# Minibinder variants against a YwqK family antitoxin

The target was a toxin-antitoxin system YwqK family antitoxin from a Flavobacteriales bacterium.

Target sequence: MKTIAQQINWDFKANGRLEIKDKNGNQIYTEGSSGYWEKWKCNSQGKVIYHEYSDGFWTKSEYDSNGNEIYWENSEGFWVKREYDSQGNRIYYEFSDGKIIDNRPKSCEDKEIEIDGVKYKLTKV

Starting binder: MRVIKLGETRTAIFYETEDGLFLINARYDEEEGDWLVRIFYFNDNASTEYARVRLTPEEFEEFIQ

All structures and mutation effects were computed, and none was measured experimentally.

## S47Y

Ser47, in binder strand 5, had no assignable contacts because the starting design could not be placed reliably. Predicted binding was essentially unchanged, and the start remained the running best. Tyr47 did settle against target Trp72 and hydrogen-bond to Glu69 and Arg82, without evident benefit.

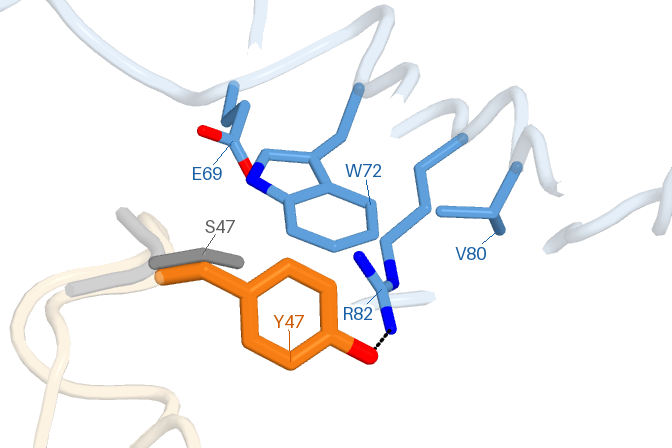
S47Y near target Glu69, Trp72, Val80 and Arg82, with the old side chain gray, the new one orange and target residues blue. Throughout, dashed lines are the polar contacts of just the one model drawn; a bond that most other predictions lack is treated as absent in the text.

## F40M and F42M

Two strand 4 phenylalanines, their partners undefined, became methionines. The pair was predicted to be damaging. Placement remained uncertain, so contacts offered no explanation.

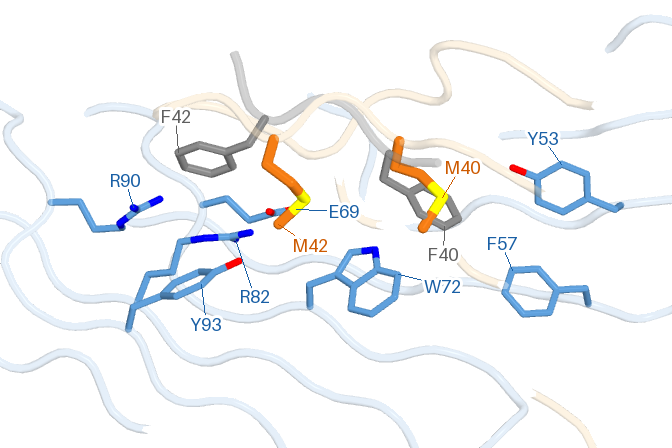
F40M and F42M near target Phe57, Trp72, Arg82 and Tyr93.

## L6R and L23V

Leu6 in strand 1 and Leu23 in strand 3 also lacked established partners. Predicted binding was reduced, again with no dependable pose to interpret.

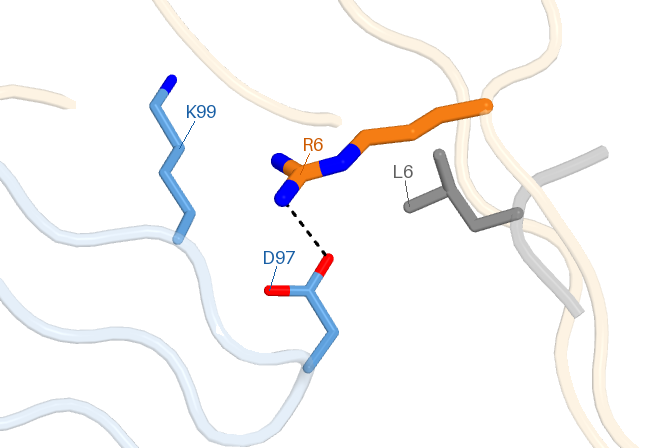
L6R near target Asp97 and Lys99, with the old binder laid onto the new pose.

## A46P and E49D

Both mutations lay in strand 5, at residues with unknown contacts. Together they reduced predicted binding, and docking stayed unresolved. Proline may have disturbed the strand, since it cannot donate a backbone hydrogen bond.

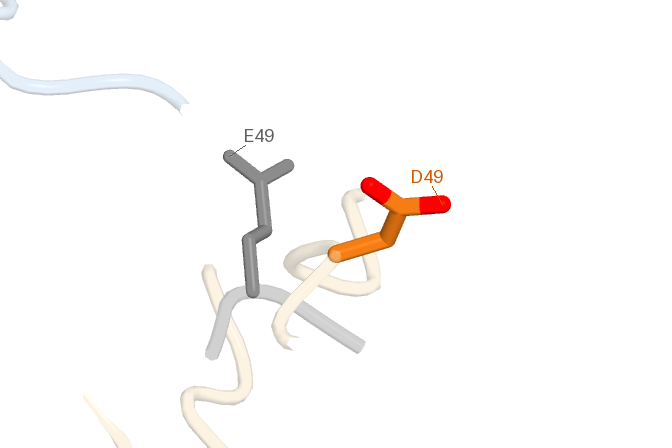
E49D, with the old binder laid onto the new pose and no target residue close enough to draw.

## A46I

Ala46, still without defined neighbors, became a bulkier isoleucine. This was predicted to be damaging, for reasons the uncertain structure did not reveal.

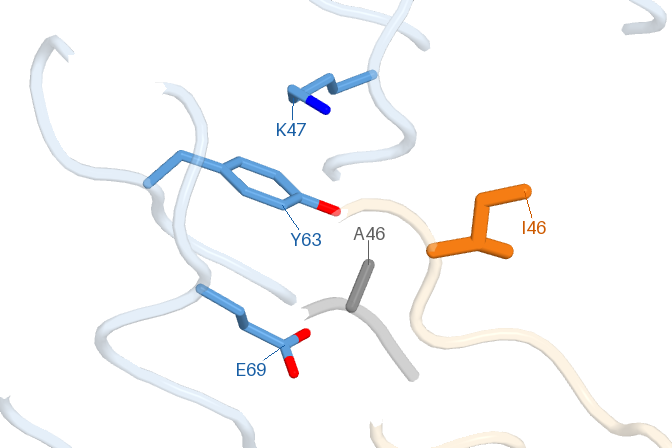
A46I near target Lys47, Tyr63 and Glu69.

## N25D and R27I

Asn25 and Arg27, in strand 3, had no reliable contacts either. The mutations were predicted to be tolerated, but neither design had a trustworthy pose, so this said little about these positions. The start was retained.

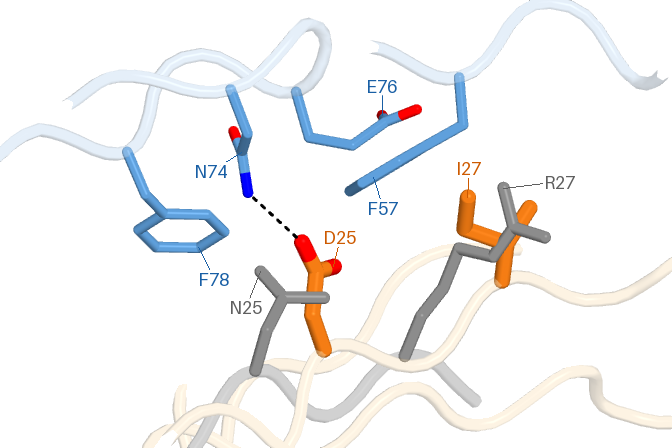
N25D and R27I near target Phe57, Asn74, Glu76 and Phe78.

## T11L and S47T

Loop residue Thr11 and strand residue Ser47 were mutated together in the unplaced starting design. Predicted binding was greatly improved, and this variant became the running best.

Leu11 rested against target Glu76. Thr47 lay against Trp72 and hydrogen-bonded to Glu69 and Arg82, much as tyrosine had. Threonine's preference for strands and leucine's larger nonpolar surface may both have helped, but their contributions were not separated.

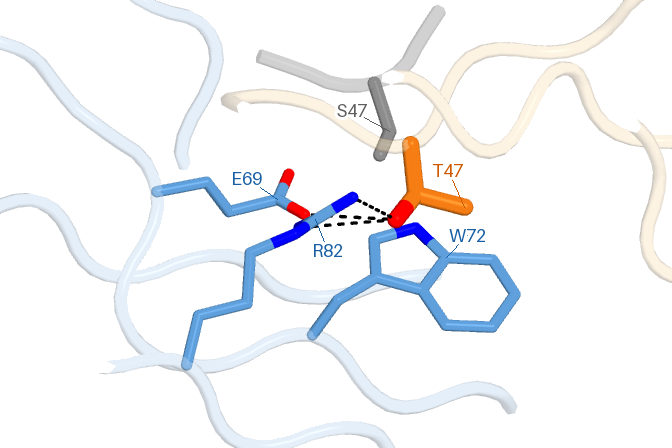
S47T near target Glu69, Trp72 and Arg82.

## G7N and F42M

Gly7 in strand 1 only grazed target Asp97, whereas Phe42 sat among Val80, Arg82, Tyr93 and Phe95. Predicted binding was reduced. Asn7 made no persistent contact, Met42 touched only Trp72 and Phe95, and binder Leu6 lost Phe95 and Asp97. Either mutation could have loosened the fit.

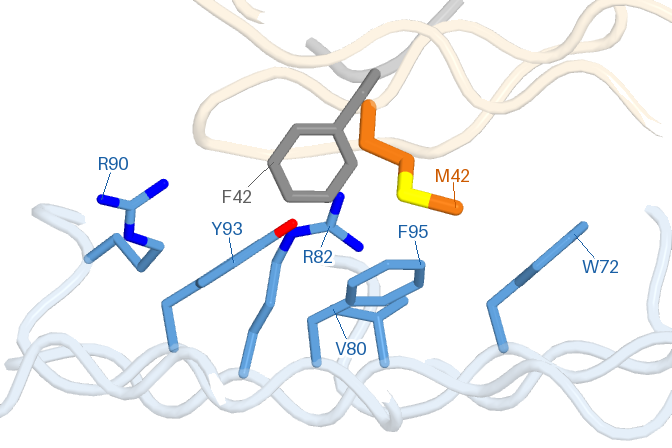
F42M near target Trp72, Val80, Arg82, Arg90, Tyr93 and Phe95.

## R38L and D44Y

Arg38 in strand 4 touched target Phe57 and formed a salt bridge with Asp55; loop residue Asp44 formed another with Arg90. The double mutation was predicted to be damaging. Leu38 kept Phe57 and Tyr44 still contacted Arg90, but both salt bridges vanished, a likely cost.

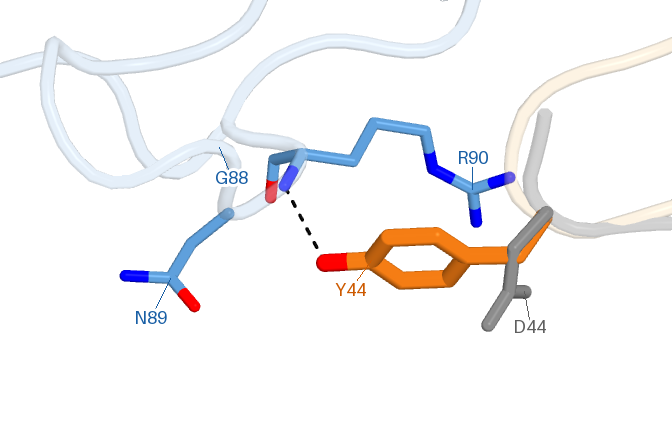
D44Y near target Gly88, Asn89 and Arg90.

## L6F and N25E

Leu6 lay against target Phe78, Phe95 and Asp97, while Asn25 hydrogen-bonded to Asn74 and Glu76. Predicted binding was sharply reduced. Phe6 retained only Phe78, and Glu25 lost the bond to Glu76. Extra bulk at position 6, or a negative charge beside target Glu76, may have been responsible.

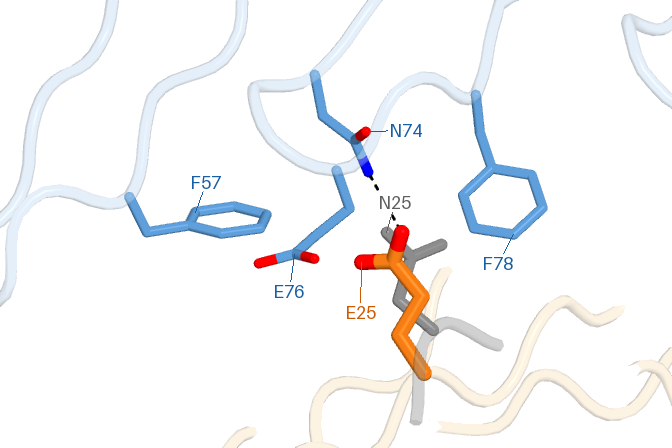
N25E near target Phe57, Asn74, Glu76 and Phe78.

## F40A and F42L

Phe40 contacted target Phe57 and Trp72, next to the patch covered by Phe42. Shrinking both reduced predicted binding. The binder shifted, Ala40 lost Phe57, and Leu42 lost Arg82 and Tyr93 while gaining Trp72. The smaller side chains probably covered this largely aromatic surface less well.

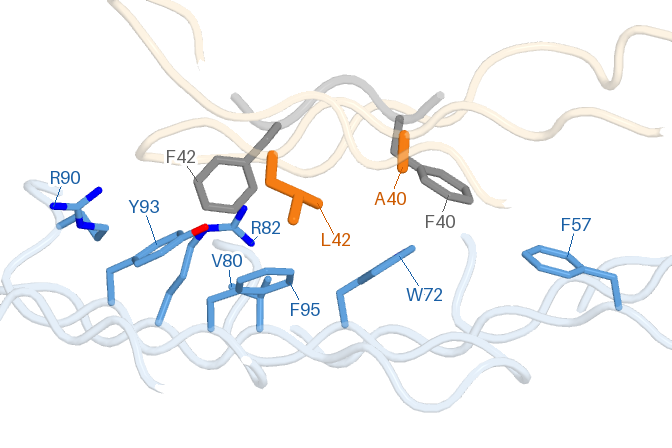
F40A and F42L near target Phe57, Trp72, Val80, Arg82, Tyr93 and Phe95.

## F40H

Phe40, against target Phe57 and Trp72, was replaced by a smaller, more polar ring. The mutation was predicted to be advantageous and joined T11L and S47T in the running best.

His40 kept both partners. Elsewhere, binder Glu16 reached target Lys99, and binder Asn45 hydrogen-bonded to Asn68. Histidine may have allowed better seating while preserving ring contact, although its own contacts did not explain the gain.

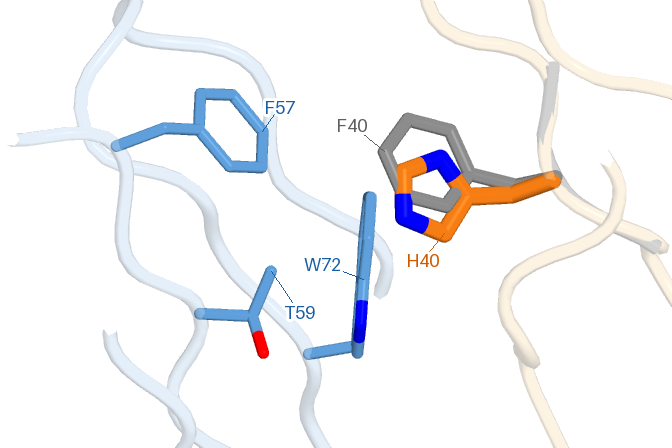
F40H near target Phe57, Thr59 and Trp72.

## R27M

Arg27 lay along target Glu76 and formed a salt bridge with it. With methionine, predicted binding was greatly reduced. Met27 merely brushed Asp55, and binder Thr9 and Leu11 also lost Glu76, suggesting that the charge pair had anchored this loop.

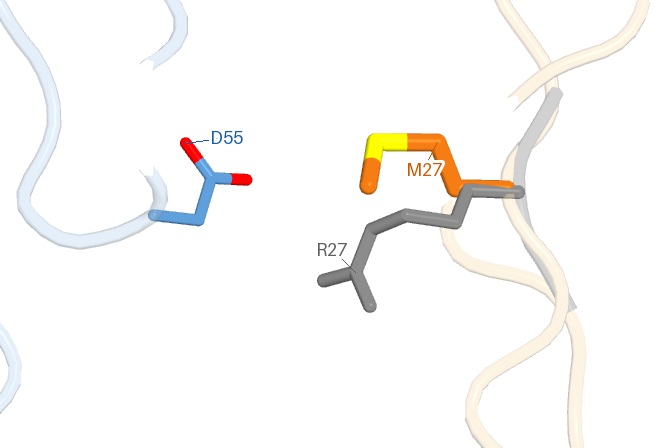
R27M near target Asp55, with the old binder laid onto the new pose.

## G7N

Gly7, in marginal contact with target Asp97, was now mutated alone. This was predicted to be highly damaging. Asn7 found no lasting partner, binder Leu6 lost Phe95, and Thr9 lost Glu76 and Gly77. The similar disturbance in the earlier G7N variant suggested that strand 1 needed glycine's small size or backbone freedom.

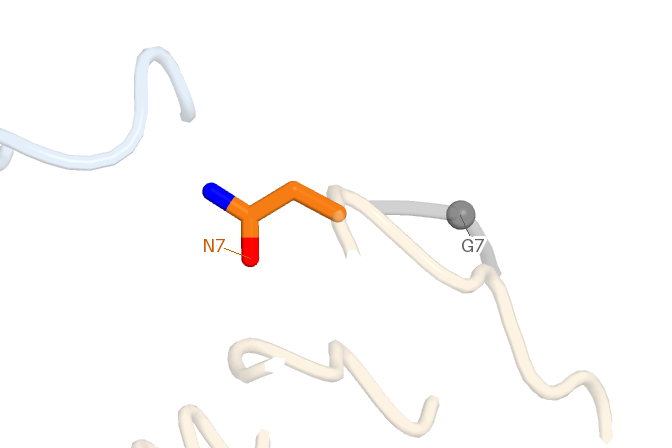
G7N, with the old binder laid onto the new pose and no target residue close enough to draw.

## L11Q

Leu11, resting on target Glu76, became a polar glutamine. Predicted binding was strongly reduced. Gln11 still touched Glu76, while binder Phe42 lost Arg90 and Asn45 lost Asn68 and Tyr84. Like the earlier T11L variant, this was consistent with a preference for leucine, though local contacts did not show why.

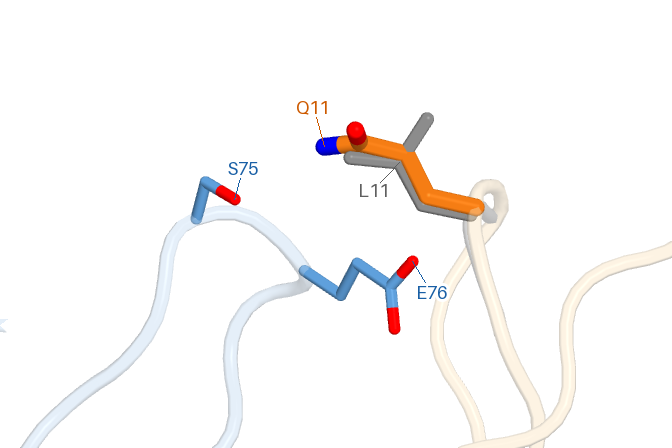
L11Q near target Ser75 and Glu76.

## R27Q

Arg27, the salt-bridge partner of target Glu76, was exchanged for a polar but neutral residue. The change was predicted to be severely damaging, and the binder could no longer be placed reliably. As with methionine, the missing positive charge was the likely cause.

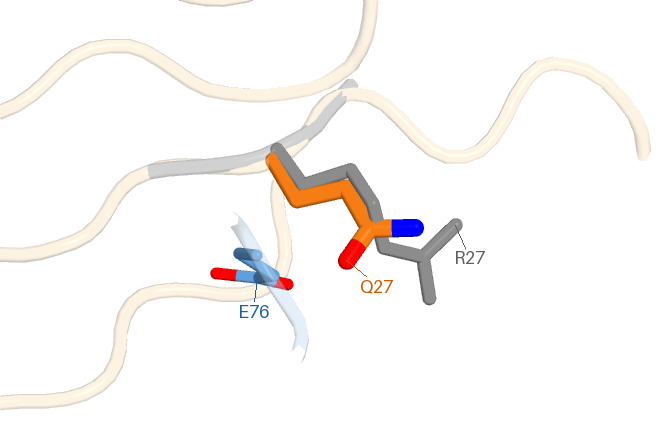
R27Q near target Glu76, with the variant laid onto the earlier design's pose.

## L6N and L23M

Both leucines contacted target Phe78 and Phe95, and Leu6 also reached Asp97. Predicted binding was greatly reduced. Asn6 had no stable partner, while Met23 kept Phe78 but traded Phe95 for Trp72. Lost nonpolar cover over Phe95 plausibly contributed, though neither mutation was tested alone.

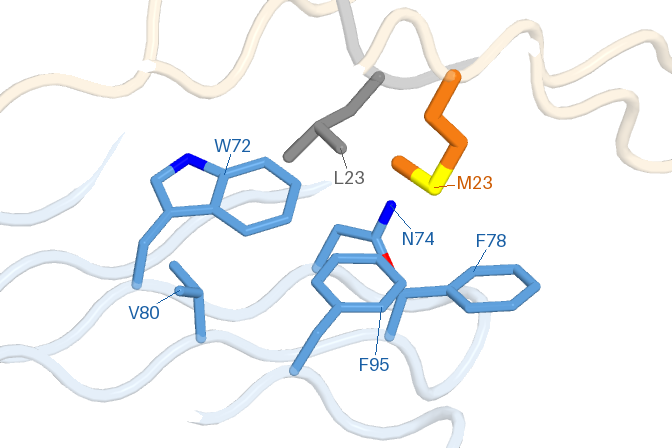
L23M near target Trp72, Asn74, Phe78, Val80 and Phe95.

## The best design and the target's preferences

The best design carried T11L, F40H and S47T. Its predicted binding was greatly improved over the start, and its modelled interface was confident.

Final binder: MRVIKLGETRLAIFYETEDGLFLINARYDEEEGDWLVRIHYFNDNATTEYARVRLTPEEFEEFIQ

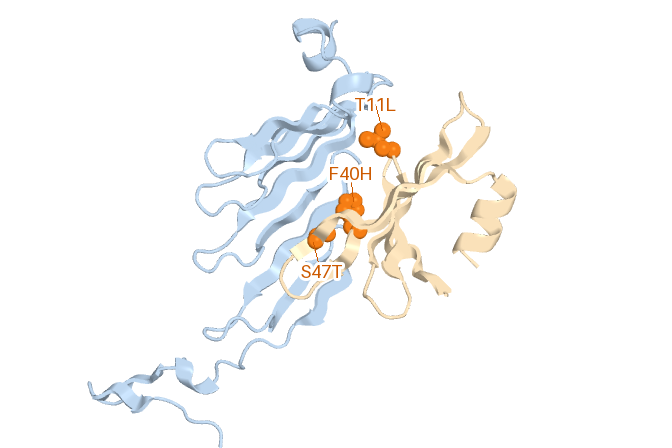
The final complex, with the target pale blue, the binder pale orange and side chains differing from the start as orange spheres.

The predictions favored nonpolar or ring side chains over the target's aromatic strands: binder Leu6 and Leu23 on Phe78 and Phe95, His40 on Phe57 and Trp72, and Phe42 among Val80, Arg82, Tyr93 and Phe95. At target Glu76, they favored a positive Arg27 with Leu11 and a neutral, hydrogen-bonding Asn25 alongside.

Binder Thr47 supplied hydrogen bonds to target Glu69 and Arg82, while Arg38 and Asp44 offered opposite charges to Asp55 and Arg90. Support for positions 6, 23, 25, 38, 42, 44 and 47 came mainly from paired mutations and was less certain.

The clearest changes to avoid were neutralizing Arg27, putting glutamine at position 11 and replacing Gly7 with asparagine. More tentatively, the predictions disfavored an acid at position 25, loss of the Phe42 ring, and replacement of the leucines covering target Phe95.